# Variants of a minibinder against a putative ketoacyl reductase

The target is a putative ketoacyl reductase from Actinomycetes.

Target sequence: MPTIAIVGAGPGLGLSIATVFGRHGFSVALVSRTQDTLDRLAAELGEEGIDAAGFAADITDRPSLVTAFARIEERYGPVDVLEFSPSPGMSPEAMVAPLDATVENIQPELDYYLYGGLAAAQQVLPDMIGRDSGALLFTTGGSSKNPLAGPPEFGNIAIATAALRAYVMKLNQVTAGTGVYAAHVPISTWIGAAGPESQADTIAEHYWDIYTRRDGAEHPYPAA

Starting binder sequence: SKKEEIREIVKEFKEEVKEIYEEYGDEPENEERDEKLEDAFVKMTSKLEPVDKEIGHKIAQYMPVLDGAIKKGKEAVYDFVDKIVDVVEKALQ

Predicted complex (target, then binder):
């Protein structure tokens, strides 16, 4: 049974992706800060017959990620798909427009999005490369690709996620022709906040299509 | 017209926000009120999308800005509503 690890799992997009992959026979490892939230999400997935469990970690705390992934491998074996979808905690402090940006106040967004994404990738890449098998899907908001389209408050966030985007592009380039596939998914909507195309199941099917096709470094949603 | 329909949808959202604060008050930490405010925004964007898909998805991306405004309080939410009106009007030009 293949395993998907969803880092940054929450009740929105993360649960939607978990549901779609679980329906296709994946075991689901949910990773986020709060074990109680993860247990609730795993129980929801269990009601559909999906084998899911929560593994609490803080993506800005490297040792907690190492511990969580060791537990995932004990429970489910190798991770076949990593989906990095940090749940946006959109506090006023995180939503810094460029005229208010400083070297100091951008650091939390870099830590969370860029370094968190790198840290999550580091948990699975050595094993995936050794097995010549795996997929890494990195989710950001559309401001990473097209910063002019999003709210001006997505200043530091757009910068940090654009840096992660660049990492994913380079990762795709160096893994091309191998059994390891890396892709970036910029989402230019909000789940449940705009008609049928914003529904959880619809967006998550895009991830299943990406996973099965394994072609191209970047897959915007909605399509441009 | 399409522009008139879009403006009416946004106007309904503005009025709904005012009604929610009238009904639930403006004390800090009112989970039911805050949920209603988020629901009103989703209702607006869900109505916008079939009229103009680009505007609907563009406005939907402002959900976290609304969430930030809710935490700051009523004045910030009213400022957010004014911001949405401005964003929509620029998109219609």
């Amino acid at each position: 049974m293949p395993t998907i690890a969803i880092v940054g799992a929450g009740p929105g997009l993360g649960l939607s992706i978990a549901t779609v992959f679980g329906r296709h026979g994946f075991s689901v490892a949910l990773v986020s800060r709060t074990q109680d939230t993860l247990d609730r999400l795993a129980a929801e997935l269990g009601e559909e017959g999906i084998d899911a469990a929560g593994f609490a970690a803080d993506i800005t705390d490297r040792p907690s990620l190492v511990t969580a992934f060791a537990r995932i491998e004990e429970r489910y074996g190798p991770v076949d798909v990593l989906e990095f979808s940090p749940s946006p905690g959109m506090s006023p402090e995180a939503m810094v427009a460029p005229l208010d940006a400083t070297v100091e106040n951008i650091q939390p967004e870099l830590d969370y999005y860029l370094y968190g994404g790198l840290a999550a990738a580091q948990q699975v890449l050595p094993d995936m490369i050794g097995r010549d098998s795996g997929a890494l899907l990195f989710t950001t908001g559309g401001s990473s690709k097209n910063p002019l389209a999003g709210p001006p408050e997505f200043g530091n966030i757009a910068i940090a996620t654009a840096a992660l985007r660049a990492y994913v592009m380079k990762l795709n380039q160096v893994t091309a022709g191998t059994g390891v596939y890396a892709a970036h998914v910029p989402i230019s909507t909000w789940i449940g906040a705009a008609g049928p195309e914003s529904q959880a199941d619809t967006i998550a099917e895009h991830y299943w299509d990406i996973y099965t096709r394994r072609d191209g470094a970047e897959h915007p949603y909605p399509a441009a | 017209s399409k522009k008139e329909e879009i403006r009416e949808i946004v106007k309904e959202f503005k009025e709904e926000v005012k009604e929610i604060y009238e009904e639930y008050g403006d004390e800090p930490e009112n989970e039911e009120r805050d949920e209603k405010l988020e629901d009103a925004f989703v209702k607006m964007t869900s109505k916008l999308e079939p009229v103009d898909k680009e505007i609907g998805h563009k406005i939907a991306q402002y959900m976290p800005v609304l969430d930030g405004a809710i935490k700051k309080g009523k004045e910030a939410v009213y400022d957010f509503v004014d911001k949405i009106v401005d964003v929509v009007e620029k998109a219609l030009q």

All structures and outcomes here are computed, not measured in an assay.

## Central helix 3 and outlying helix 1

For the first candidate, P64K/V65A, the computed result is far weaker binding. In binder helix 3, P64 originally sits among target M90, M95, F154 and W190, and V65 rests against target P151 and E153. The candidate has no reliably placed complex. A charged lysine probably suits this nonpolar cluster poorly, and alanine offers less surface than valine, but the two effects cannot be separated. The starting sequence remains the working design.

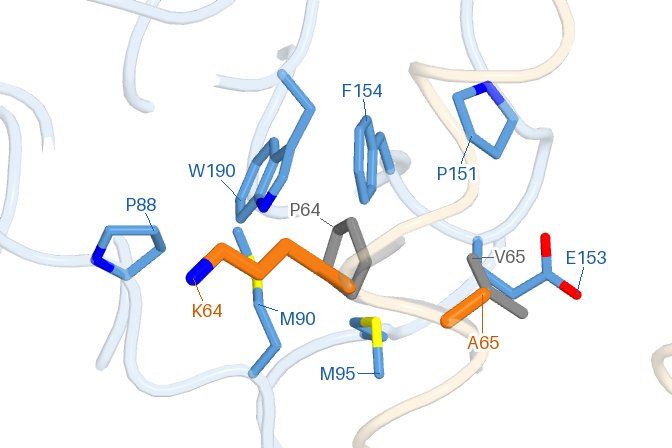
P64K/V65A laid onto the earlier pose, with old side chains in gray, new ones in orange and target residues, including M90, M95, F154 and W190, in blue. Only one of the repeated predictions is pictured each time, with dashes for its possible hydrogen bonds; the description keeps to bonds found in a majority of the models.

H57L is predicted to make the binder less potent at binding. Binder H57, also in helix 3, hydrogen-bonds to target T189 and lies against both T189 and P222. With leucine, the binding geometry becomes uncertain. Leucine's side chain cannot form a hydrogen bond, which may account for the decline, and the mutation is dropped.

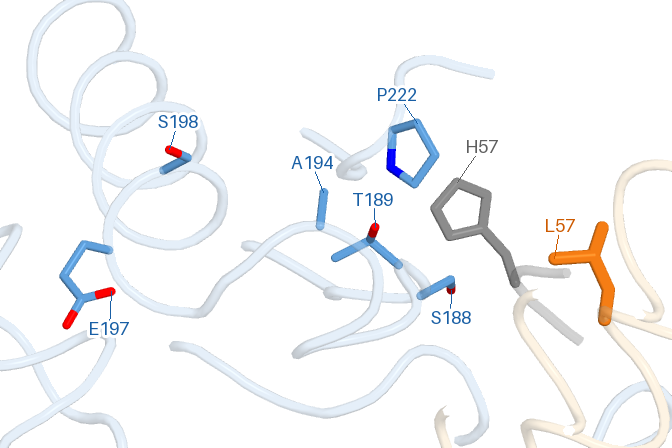
H57L beside target T189, E197 and P222.

The next candidate is K14E, which is modelled as a looser binder than the working design. Binder K14, in helix 1, has no consistent contact with the target, and the variant cannot be positioned with confidence. The contacts do not explain the cost of this charge reversal, and K14 stays.

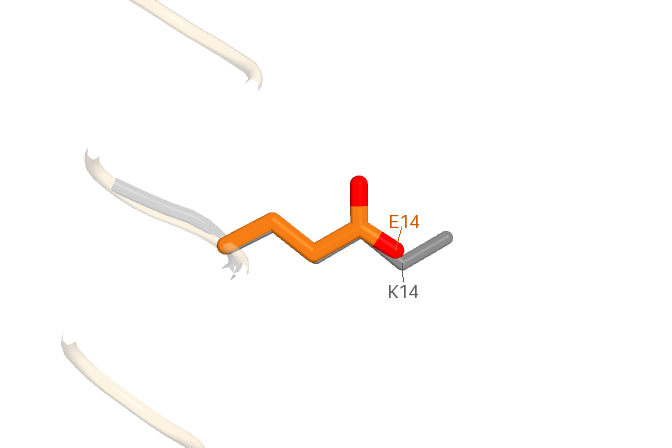
K14E laid onto the earlier pose, with no target residue near enough to be drawn.

## Helix 2 and contacts along helices 3 and 4

S46T/K83R tightens the predicted hold on the target. In binder helix 2, S46 only grazes target A193, A194 and G195, whereas threonine, with its extra methyl group, settles against G195. In binder helix 4, R83 keeps the salt bridge that lysine makes with target E153. Binder A60 also gains contact with target A194. Closer packing along this loop could explain the gain, as could arginine's broader charged group, and both mutations enter the working design.

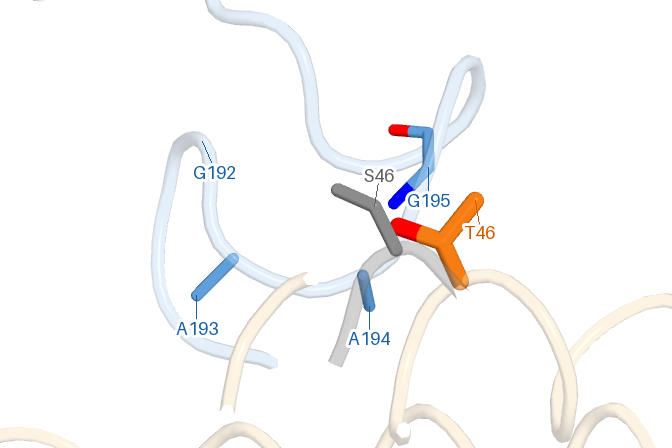
S46T next to target A193, A194 and G195.

Computed binding for H57N/Y62K is far weaker. In the working design, H57 hydrogen-bonds to target T189 and also touches A194, E197 and P222, while binder Y62 lies against target P151. No dependable arrangement emerges for the candidate. Both mutations remove a ring, and aromatic rings often pack well on proline, so lost packing is a plausible cause. Neither is kept.

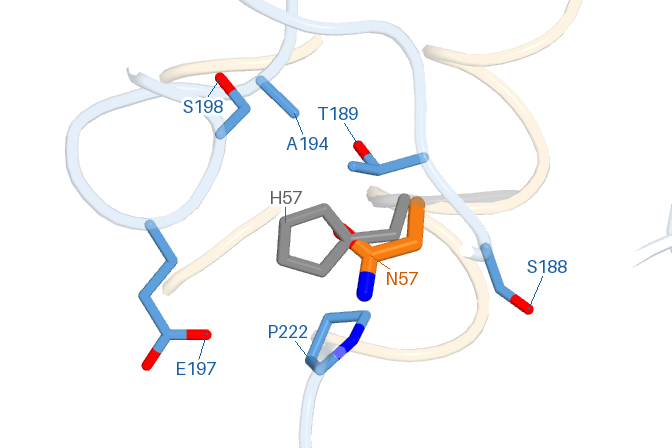
H57N laid onto the earlier pose, near target T189, A194, E197 and P222.

E49I/G68R renders the binder more potent in predicted binding. Binder E49, in helix 2, places a negative charge near target E197; isoleucine removes that charge and packs against target A194. In helix 3, binder G68 has no lasting contact, but arginine reaches target M95, lying along it and hydrogen-bonding to its backbone. Relief of repulsion and the added contact may both contribute, and the pair is carried forward.

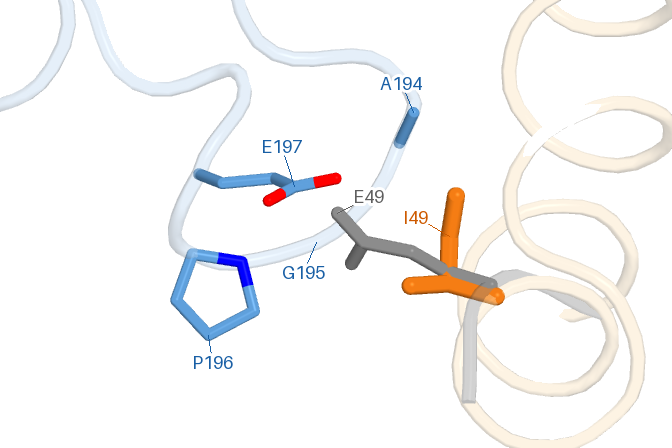
E49I beside target A194, G195, P196 and E197.

With V42L under evaluation, the prediction is a looser binder than the working design. Valine and leucine at this helix 2 position both contact target A193, but the candidate loses the packing of binder T46 against target G195. The longer side chain may shift the helix relative to the loop while finding no new partner. V42 is retained.

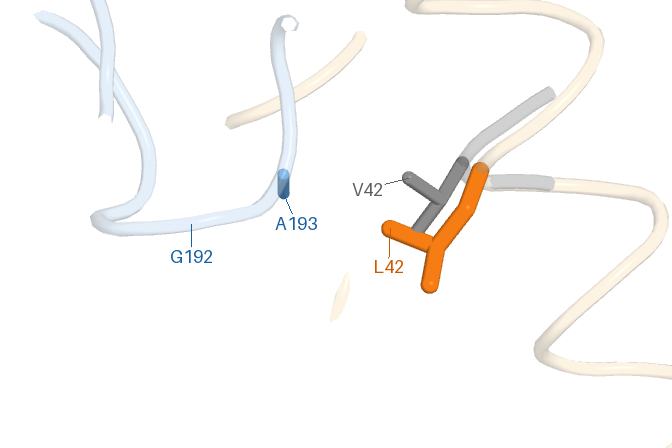
V42L facing target G192 and A193.

M63L/R83L leaves the modelled hold on the target far looser. Leucine at binder position 63 still touches target W190, as methionine does. At binder position 83, leucine gives up the salt bridge to target E153 and makes no regular contact in its place. The missing charge pair is the more visible explanation, although a poorer fit at position 63 cannot be excluded. The working design is unchanged.

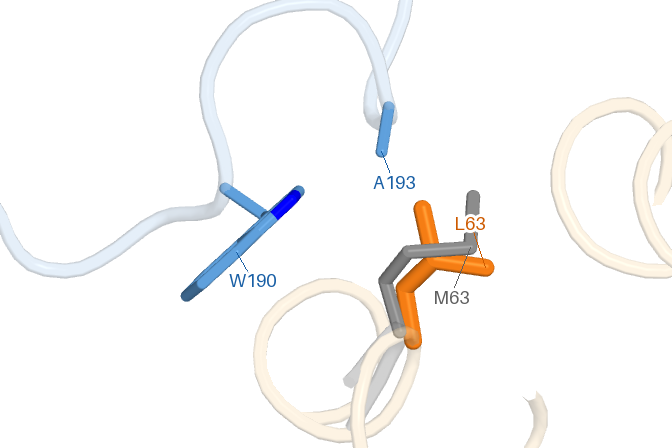
M63L near target W190 and A193.

For T46Q, computed binding is weaker. In the working design, T46 both touches target G195 and hydrogen-bonds to its backbone; glutamine keeps the contact but not the bond. The salt bridge from binder K53 to target E197 also disappears, as does the packing of binder A60 against target A193. Glutamine may be too long for this close approach to the backbone, and T46 stays.

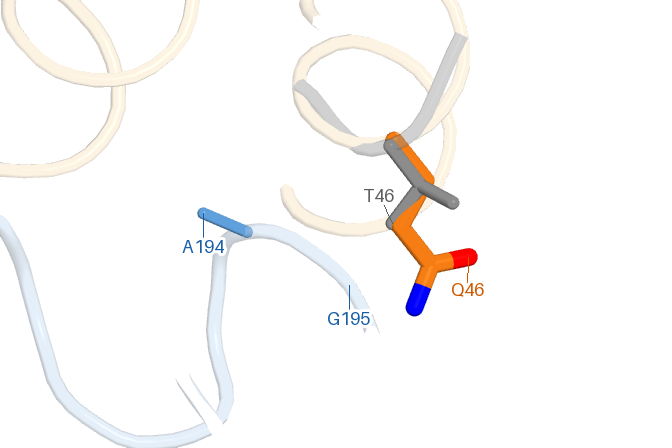
T46Q beside target A194 and G195.

## Helix 3 against the target loops

H57L/P64M is expected to make the binder far less potent at binding. Binder L57 retains contact with target P222 but loses histidine's hydrogen bonds to target T189 and E197. Binder M64 reaches target M95 and F154, but not M90 or W190, which proline also touches. Binder T46, K58 and A60 lose contacts as well, suggesting a wider disturbance of the fit. H57L is unfavorable alone in the starting design, so the share due to P64M is unclear. Both are set aside.

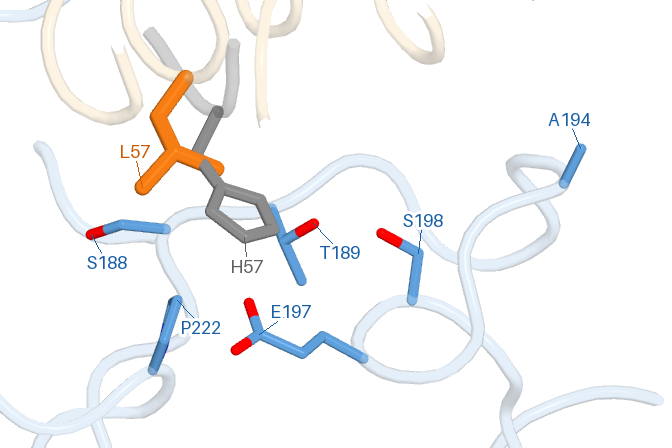
H57L among target S188, T189, E197 and P222.

The candidate P64Y/V65H is a far looser binder than the working design in the prediction. It replaces the compact binder residues that meet target M90, M95, F154 and W190 at position 64, and target P151 and E153 at position 65. Its placement on the target is unresolved. The larger aromatic side chains may crowd this closely packed patch, and neither is adopted.

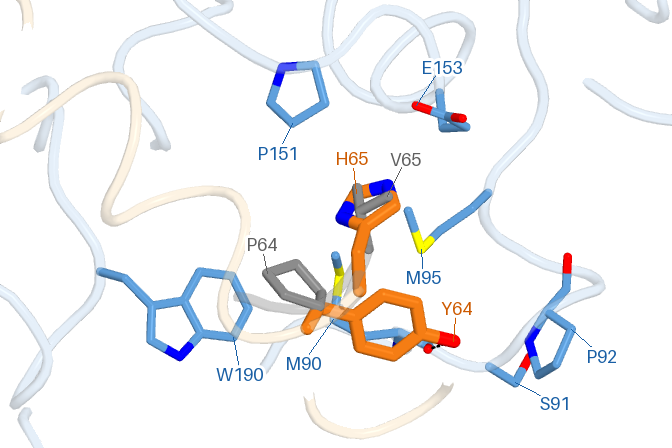
P64Y/V65H with target M90, M95, P151, E153 and W190.

A60L/Y62I greatly loosens the predicted hold on the target. Before the change, binder A60 fits against target A193 and binder Y62 against target P151; afterward, no trustworthy complex is obtained. Leucine may need more room than the alanine site offers, and branched isoleucine may be a poor substitute for a flat ring. Either could be responsible, and the working design keeps A60 and Y62.

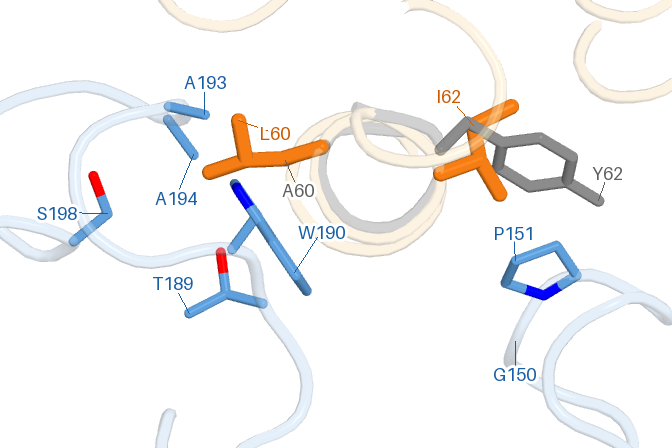
A60L/Y62I laid onto the earlier pose, near target P151, W190 and A193.

## The margins of the interface

Computed binding for T46S/G56A is essentially unaltered. Serine at binder position 46 loses the hydrogen bond to target G195 and only brushes that residue. Binder position 56, in helix 3, makes marginal contact with target A194 as either glycine or alanine. The threonine contacts may therefore be dispensable, unless A56 offsets their loss. The candidate is not carried forward.

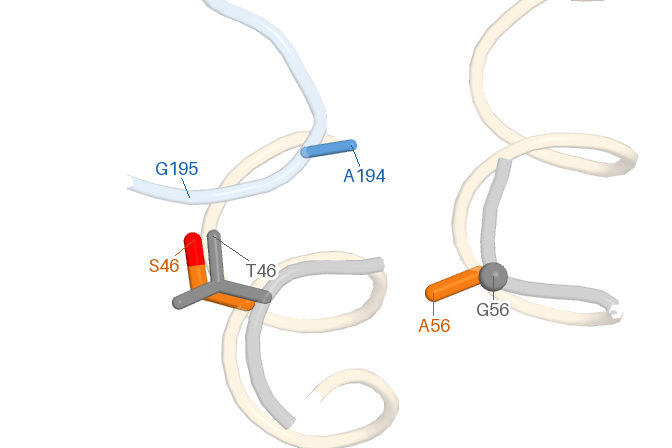
T46S/G56A near target A194 and G195.

K58E renders the binder more potent in modelled binding. Binder K58, in helix 3, hydrogen-bonds to the backbone of target A149; glutamate instead rests against A149 and bonds to the backbone of target G150. Binder Q61 and Y62 also gain contact with G150. Exchanging a hydrogen-bond donor for an acceptor appears to seat this loop more closely along the helix. K58E joins the working design.

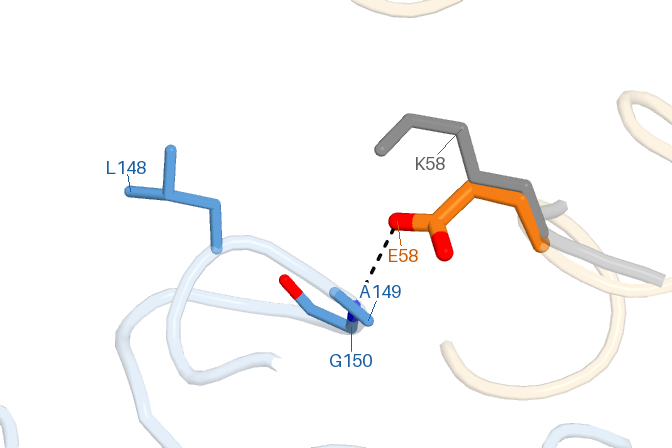
K58E alongside target L148, A149 and G150.

Next is I49E, a return to the starting residue, and the result is a looser predicted binder than the working design. Glutamate preserves the contact with target A194 but again brings a negative charge close to target E197. Binder H57 now touches E197 without hydrogen-bonding to it, while binder K53 gains contact with target P222. This single mutation shows that isoleucine is favored over glutamate here in its own right, probably because it avoids repulsion. I49 stays.

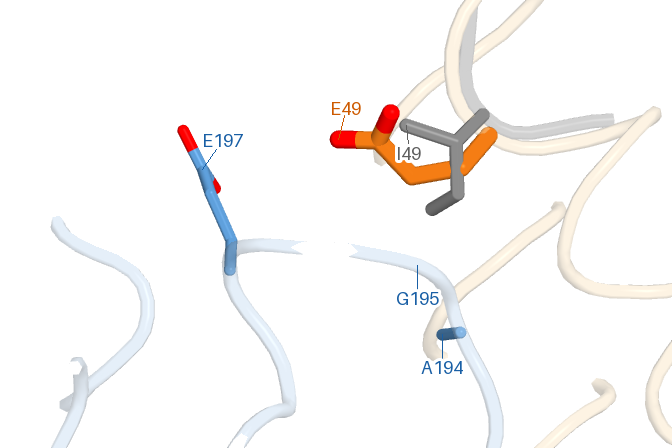
I49E near target A194, G195 and E197.

D67M leaves the computed hold on the target tighter. Binder D67, in helix 3, has no persistent partner on the target, whereas methionine lies against target P92. Binder V65 gains contact with target M95 and binder K71 forms a salt bridge with target E93, although binder P64 no longer touches target M90. A flexible nonpolar side chain plausibly suits the proline ring, and removing a negative charge may ease the approach of E93. The mutation is kept.

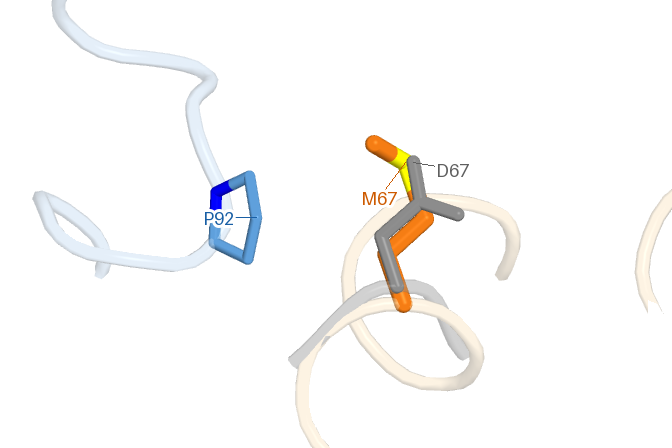
D67M beside target P92.

## The whole interface

The best design overall carries S46T/E49I/K58E/D67M/G68R/K83R. It is predicted to bind far more tightly than the starting design, and its interface is modelled with confidence.

Final binder sequence: SKKEEIREIVKEFKEEVKEIYEEYGDEPENEERDEKLEDAFVKMTTKLIPVDKEIGHEIAQYMPVLMRAIKKGKEAVYDFVDRIVDVVEKALQ

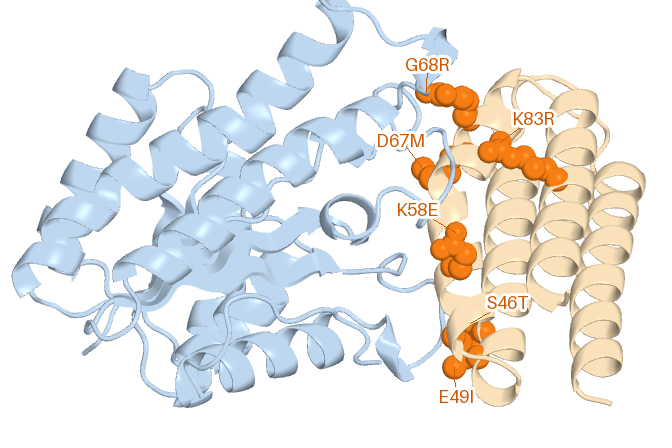
The final complex, with the target in pale blue, the binder in pale orange and side chains that differ from the start as orange spheres.

The predictions favor a binder whose helix 3 carries most of the interface, lying across several target loops. At its center, compact nonpolar P64 and V65 meet target M95, P151, F154 and W190. They are accompanied by a small A60 against target A193, an aromatic Y62 against target P151 and a nonpolar M63 against target W190. These preferences rest on paired mutations, so their individual weights are uncertain. Single mutations support a hydrogen-bonding histidine at binder position 57, facing target T189 and E197, a glutamate at 58 for the backbone of target G150, and a methionine at 67 for target P92.

In helix 2, the predictions favor valine at 42, a short hydroxyl-bearing residue at 46 and nonpolar isoleucine at 49, all along target A193 to G195. Basic binder residues complete the modelled interface: K53, K71 and R83 pair with target E197, E93 and E153, respectively, and R68 bonds to the backbone of target P92 and M95, though none is tested alone. The predictions argue against an acidic residue at binder position 49, longer side chains at 42 or 46, and leucine at 57. With less certainty about each position, they also disfavor added bulk at 60, large or charged replacements for P64, and loss of the ring at 62 or the positive charge at 83.